# Nanobody design against a cupin protein from Amorphus

The binder covers a patch of strands and loops on a quercetin dioxygenase-like cupin family protein from Amorphus, where a loop leucine and threonine sit among charged side chains. All structures and binding effects described here are computed, not measured.

Target sequence: MPRPWHLMTATLGAVLLSSASLMAEPGSVVVKKVLETTETASGRPITVPPHPELTVSTYTIPAHESLAMHKHPYARYAYVLEGRITVETLTGERFDYETGDVIVEVIDQWHLGRTGDGPARLLVIDQTPPGASATILKDKSATE

Starting nanobody: EVQLVESGGGLVQAGGSLRLSCVASGITVSDHTLAWYRQPPGNERDWVATIDGDETYYADSVKGRFTVSRDNAKNTLYLQMNSLEPEDTATYYCWDLQLEIWGQGTLVTVSS

Modelled complex:
């Protein structure tokens, strides 16, 4: 016996056609604003040193990793290329990020980053005074 | 297996004091960043205090009244709570920031 699923398929097709009344033009430039802010993740003002040195890095962080407690005295931004990362400060703030998110890192606040069940990859952008270190480790261990 | 076990909760009158304990196993408390959180009845969990190395941090609502500390020999985290107020009524939890592990909680009730 023929089943009415072919009739429902035709109905769904008509609904899809109504949503596609205008097709996007091929080759058009599309601009999507991902973030616009004057503040870091913790709500403090973003500050940038005059005449900064720009450093761009990629970070590959394994699954189940907890990075050392650290801080950035200068502006740091990150884009999550893949995966998820959680940032937690020593004052109980927690920020969760996933692929496609922009991180405006807390400035001069102790924090750590964590991955869960999957790895994370980040594009990291620092703007520091020339020759300055972007990262200060909290524990004075030589490995920090 | 890592465990955090809280104790020392109970009923106390406003203005009173109480010390909570969090006994850790499977970690060394001096190597970890540890915190106290509390969950008032019917509300979300709120951050109370953090200890990391020699440094301590406090929520504004508890500054000057609460003190976080640890005893490395006993592998135990403490929360000394003084000048207790009815708003401090909550279940108090121990938290390991690196491992994302909670204890079971201990109930503190502050009567007016």

Residues are numbered sequentially along each chain, not by an antibody convention. Of the binder's recognition loops, CDR2 places Thr50, Asp52 and Tyr57 against target Leu90, while its Asp52 and Glu55 form salt bridges with target Lys138. From CDR3, Trp95 and Leu97 meet target Glu88, and Leu97 and Glu100 engage target Arg114. Trp47, in the binder's framework, rests on target Thr91 and Gly92. This design is the first running best.

1. With Leu97Asn in place in CDR3, the binder is predicted to underperform the running best by a wide margin. Leucine lies against target Glu88, and its backbone hydrogen-bonds to target Arg114. Asparagine is similar in size but polar, so it may pack poorly here. That is an inference, since the candidate has no reliable modelled position on the target.

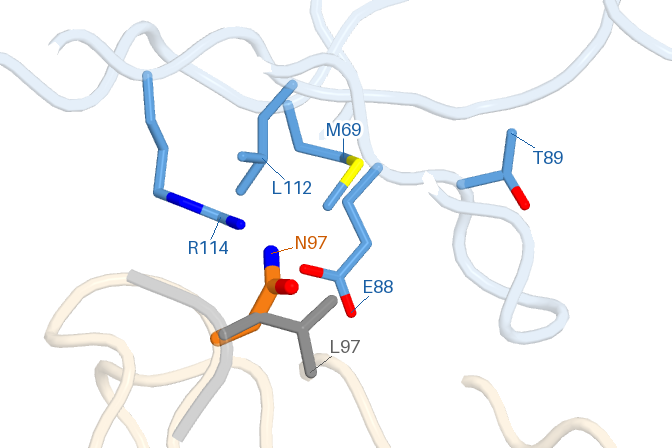
Leu97Asn is overlaid on the earlier pose near target Glu88 and Arg114, with the old side chain gray, the new one orange and target residues blue. Here and below, any dashes link polar atoms that lie close in one sampled model; the text follows the consensus of the predictions, so the two can differ.

2. With Thr50Met in CDR2, predicted binding is far weaker than for the running best. Threonine both touches target Leu90 and hydrogen-bonds to its backbone. Methionine's placement is uncertain, but it has no hydroxyl and is longer, so it probably gives up that bond and may crowd the loop.

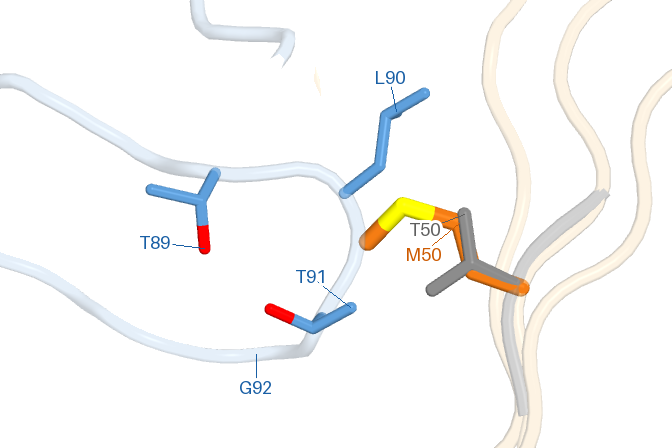
Thr50Met is overlaid on the earlier pose beside target Leu90 and Thr91.

3. Our model suggests that Thr50Val, Asp52Tyr, Glu55Pro and Glu100Lys together greatly hinder recognition of the target. They remove the hydroxyl facing target Leu90 and the acids paired with target Lys138 and Arg114. No dependable complex emerges, and no single mutation can be blamed.

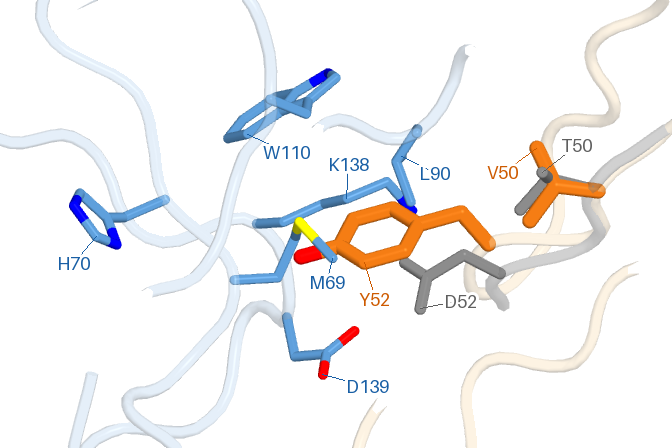
Asp52Tyr and Thr50Val are overlaid on the earlier pose near target Met69, Leu90 and Lys138.

4. The binder is altered by Leu97Gln, and its predicted grip is thereby greatly loosened. Glutamine reaches further than asparagine but again brings a polar amide to where leucine meets target Glu88. Its contacts are unresolved, though extra length evidently does not compensate.

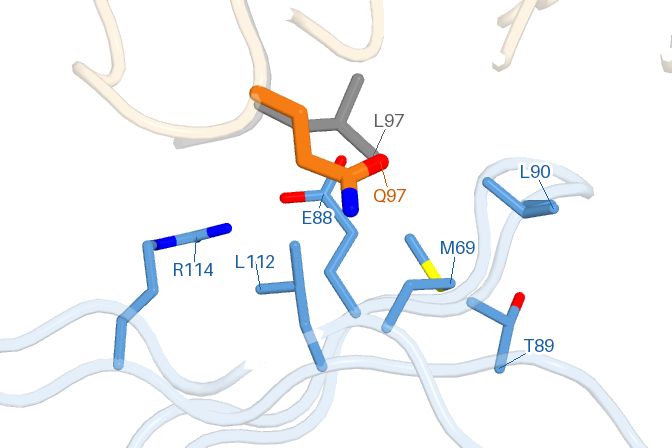
Leu97Gln is overlaid on the earlier pose near target Glu88, Leu112 and Arg114.

5. Asp52Lys, in CDR2, is predicted to be strongly affinity-reducing. Aspartate touches target Leu90 and pairs with the positive charge of target Lys138. A lysine would turn that attraction into repulsion, which may be why the candidate finds no convincing fit.

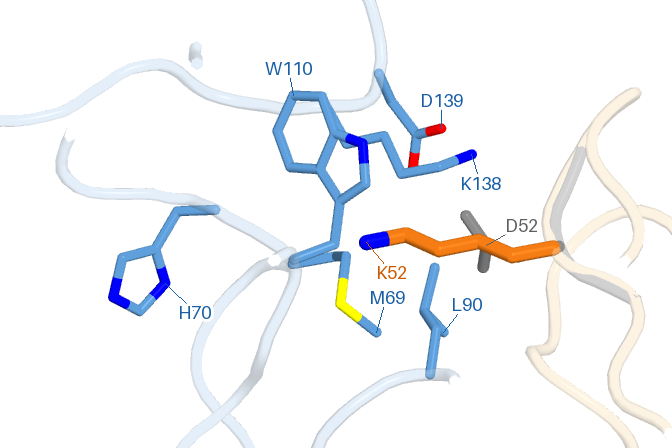
Asp52Lys is overlaid on the earlier pose beside target Leu90 and Lys138.

6. With Leu97Phe in place, the binder is expected to fall far short of the running best. Phenylalanine keeps the position nonpolar, so hydrophobicity alone seems insufficient. The new contacts cannot be trusted, but a broad, rigid ring may fit badly where leucine lies against target Glu88.

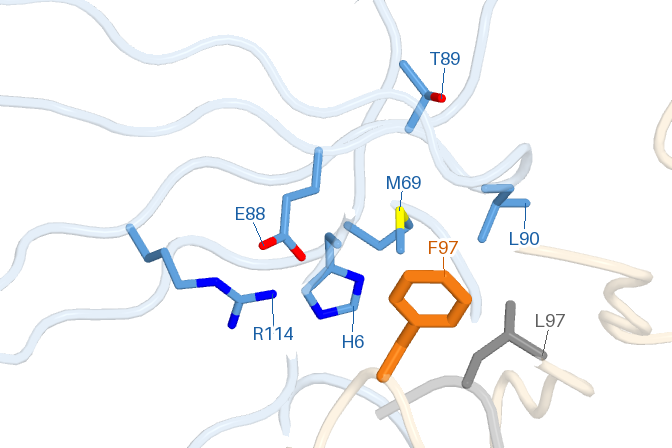
Leu97Phe is shown with target Met69, Glu88, Leu90 and Arg114.

7. With Leu97Asp, computed binding is much weaker than for the running best. The mutation replaces a nonpolar neighbour of target Glu88 with a second negative charge. Repulsion and lost packing are both plausible, although no reliable structure confirms either.

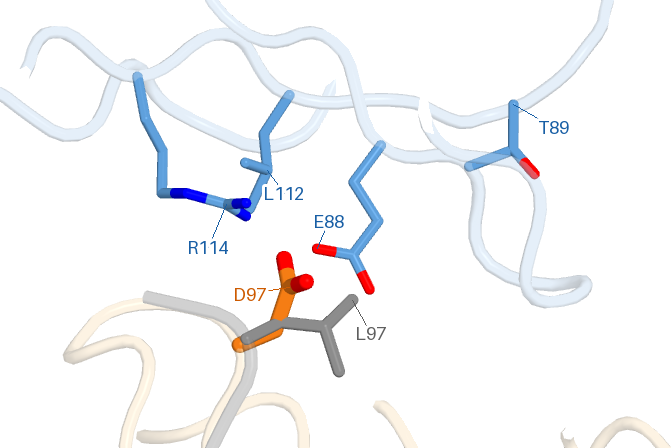
Leu97Asp is overlaid on the earlier pose near target Glu88 and Arg114.

8. Our model suggests that Leu97Ala severely hinders recognition. Alanine could in principle keep the backbone hydrogen bond to target Arg114, but its methyl group offers little surface to target Glu88. Though the pose is uncertain, the result implies that side-chain bulk matters here.

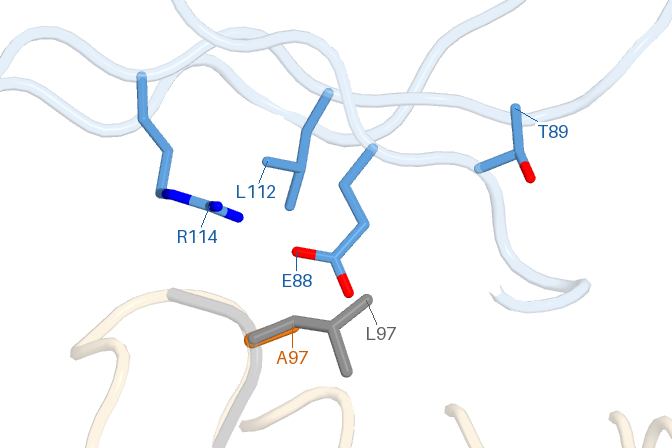
Leu97Ala is overlaid on the earlier pose near target Glu88, Leu112 and Arg114.

9. The binder is altered by Gly53Asn, Glu55Asp, Tyr57Asp and Glu100Lys, and its modelled grip is much looser. Gly53 only grazes target Lys138, but Tyr57 covers target Leu90 and Thr91, and the glutamates pair with target Lys138 and Arg114. Losing the ring or reversing the charge at position 100 could each be costly. The candidate cannot be placed with confidence, and the effects cannot be separated.

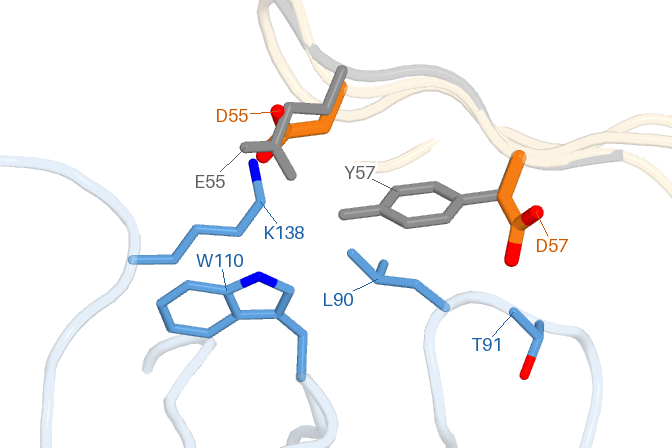
Tyr57Asp and Glu55Asp are overlaid on the earlier pose near target Leu90, Thr91 and Lys138.

10. Gln98Gly, in CDR3, is predicted to be affinity-reducing, though less severely than the preceding mutations. Glutamine only brushes target Ser66, Leu112 and Arg114, and glycine's position is unresolved, so contacts explain little. Glycine may make the loop too flexible to hold its neighbours in place.

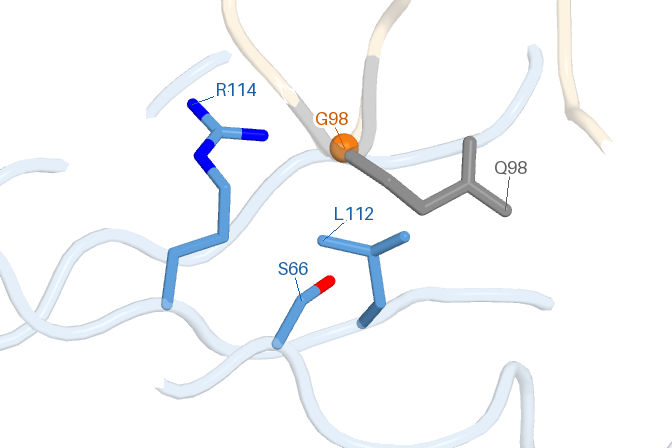
Gln98Gly is overlaid on the earlier pose near target Ser66, Leu112 and Arg114.

11. With Glu55Lys in place in CDR2, the binder is predicted to underperform the running best badly. Glutamate forms a salt bridge with target Lys138, whereas lysine would present a like charge. No clear bound arrangement results, but as with Asp52Lys, positive charge seems unwelcome here.

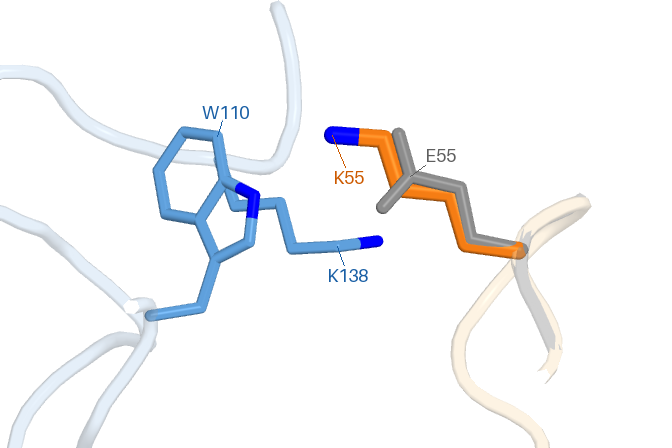
Glu55Lys is overlaid on the earlier pose beside target Trp110 and Lys138.

12. With Thr50Ser, Asp52Tyr, Gly53Asp and Glu55Arg, predicted binding is far weaker than for the running best. This remodelled CDR2 loses the original acidic partners of target Lys138 and has no trustworthy pose. Arginine at position 55 echoes the previous charge reversal, although the other mutations may contribute.

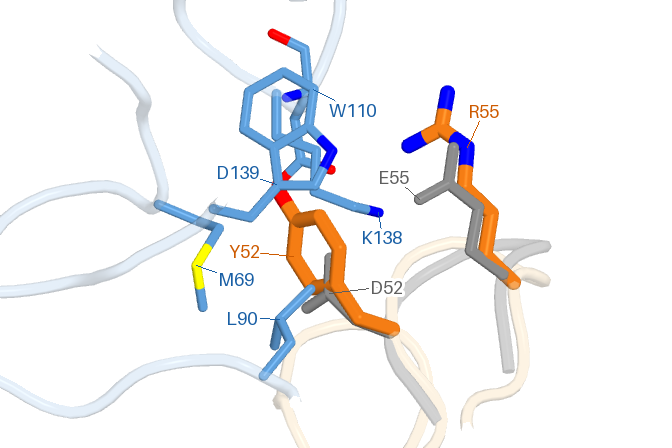
Asp52Tyr and Glu55Arg are overlaid on the earlier pose near target Leu90, Trp110 and Lys138.

13. Our model suggests that Asp52Tyr, Tyr57Leu, Leu97Met and Gln98Asn together sharply hinder recognition. They change the CDR2 side chains on target Leu90 and Thr91 along with the CDR3 side chains near target Glu88 and Leu112. Losing the broad ring of Tyr57 is one possible cause, but the new contacts are too uncertain to say.

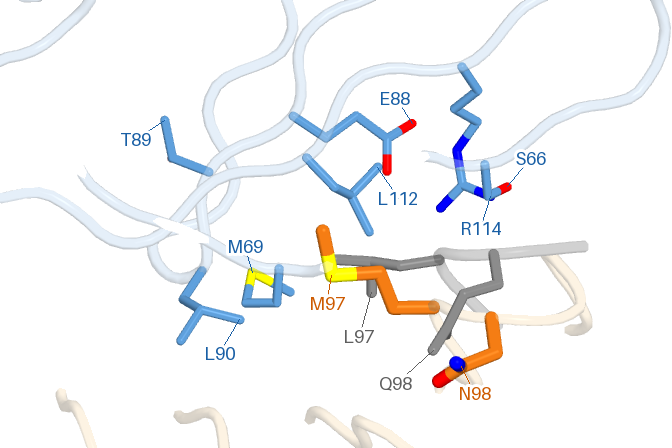
Leu97Met and Gln98Asn are shown with target Ser66, Glu88, Leu112 and Arg114.

14. The binder is altered by Thr50Ser, Glu55Asp, Trp95Tyr and Glu100Leu, and its computed grip slackens greatly. The first two shorten side chains facing target Leu90 and Lys138. The others replace the tryptophan that hydrogen-bonds to target Glu88 and remove the charge paired with target Arg114. Without a credible pose, the loss belongs to the set as a whole.

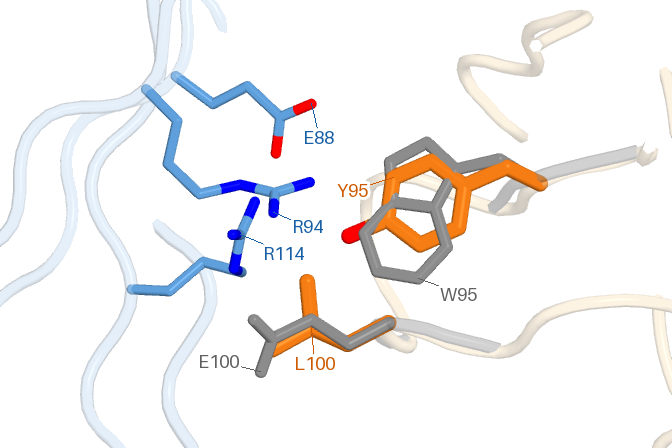
Trp95Tyr and Glu100Leu are overlaid on the earlier pose near target Glu88, Arg94 and Arg114.

15. Asp52Tyr on its own is predicted to be affinity-enhancing. Tyrosine gives up the salt bridge with target Lys138 but hydrogen-bonds to that residue's backbone, still touches it and Leu90, and now reaches target Met69 and Lys140. Binder Asp31 also gains a backbone hydrogen bond to target Lys140. The wider packing apparently outweighs the lost charge pair, a benefit hidden by the accompanying mutations in candidates 3, 12 and 13. This candidate becomes the running best.

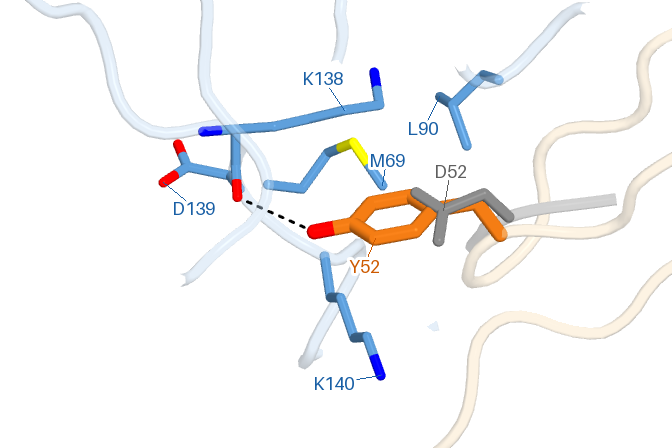
Asp52Tyr is shown with target Met69, Leu90, Lys138 and Lys140.

16. With Glu55Asp, Leu97Met, Gln98Glu and Glu100Asp added, the binder is predicted to outperform the running best. Asp55 keeps the salt bridge to target Lys138. Met97 retains leucine's contacts and extends to target Leu90 and Leu112, as a flexible nonpolar chain can. Glu98 stays against target Ser66, adding contact with target Leu112 and a salt bridge to target Lys140. Asp100 still pairs with target Arg114, though it sits near the like charge of target Glu88. Binder Trp95 trades its hydrogen bond to Glu88 for packing, and binder Tyr37 loses hydrogen bonds to target Glu88 and Arg94. The gains seem to exceed the costs, but no mutation can be credited alone. All four are carried forward with Tyr52.

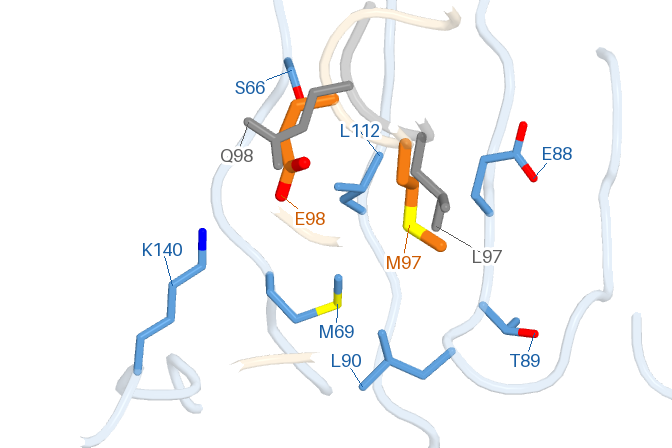
Leu97Met and Gln98Glu are shown with target Ser66, Glu88, Leu90, Leu112 and Lys140.

17. With Asp31Ala in CDR1, predicted binding is stronger than for the running best. Both residues make the same backbone hydrogen bond to target Lys140, so this contact does not explain the gain. Perhaps alanine avoids the cost of drawing a charged group partly out of water. The mutation is kept.

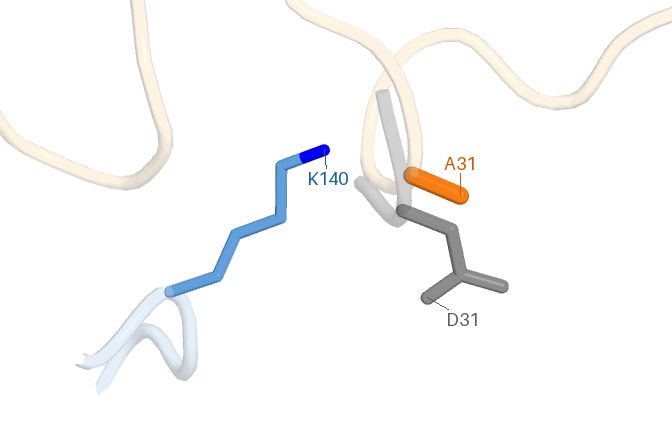
Asp31Ala is shown beside target Lys140.

Candidate 17 is the best design overall and is predicted to bind far better than the starting nanobody. It carries Asp31Ala, Asp52Tyr, Glu55Asp, Leu97Met, Gln98Glu and Glu100Asp.

Final sequence: EVQLVESGGGLVQAGGSLRLSCVASGITVSAHTLAWYRQPPGNERDWVATIYGDDTYYADSVKGRFTVSRDNAKNTLYLQMNSLEPEDTATYYCWDMELDIWGQGTLVTVSS

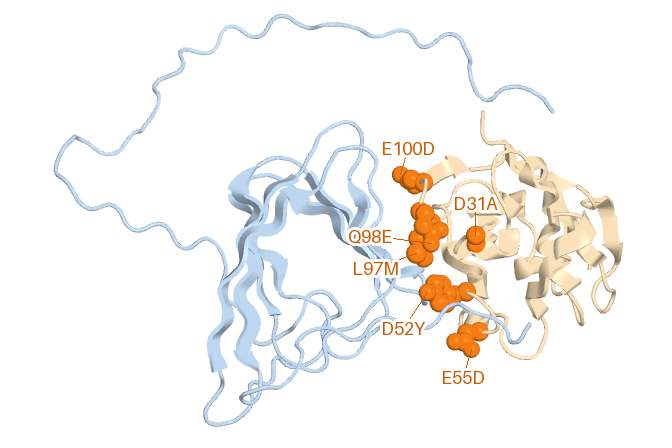
The whole final complex is shown with the target pale blue, the binder pale orange and the side chains that differ from the start as orange spheres.

In CDR2, the predictions favor close packing around target Leu90, supplied by a small hydrogen-bonding threonine at position 50 and tyrosines at 52 and 57, with framework Trp47 alongside. Thr50 and Tyr52 have support from single mutations, whereas Tyr57 changes only in groups and Trp47 is untested. Binder position 55 suits an acid that pairs with target Lys138. In CDR1, position 31 binds through backbone, and alanine is preferred to aspartate.

In CDR3, they favor a medium-sized, nonaromatic, hydrophobic side chain at position 97, either leucine or methionine, joining Trp95 against target Glu88. An acid at binder position 100 pairs with target Arg114, and in the final model with target Arg94 too. Binder Glu98 lies on target Ser66 and Leu112, but its salt bridge to Lys140 is absent from the final model, as is Met97's contact with Leu90, so neither should be relied on.

The predictions argue against positive charge at binder positions 52 and 55, methionine at 50, glycine at 98, and polar, very small or aromatic side chains at 97. Removing the acid at 100 also looks risky, although that evidence comes only from combined mutations.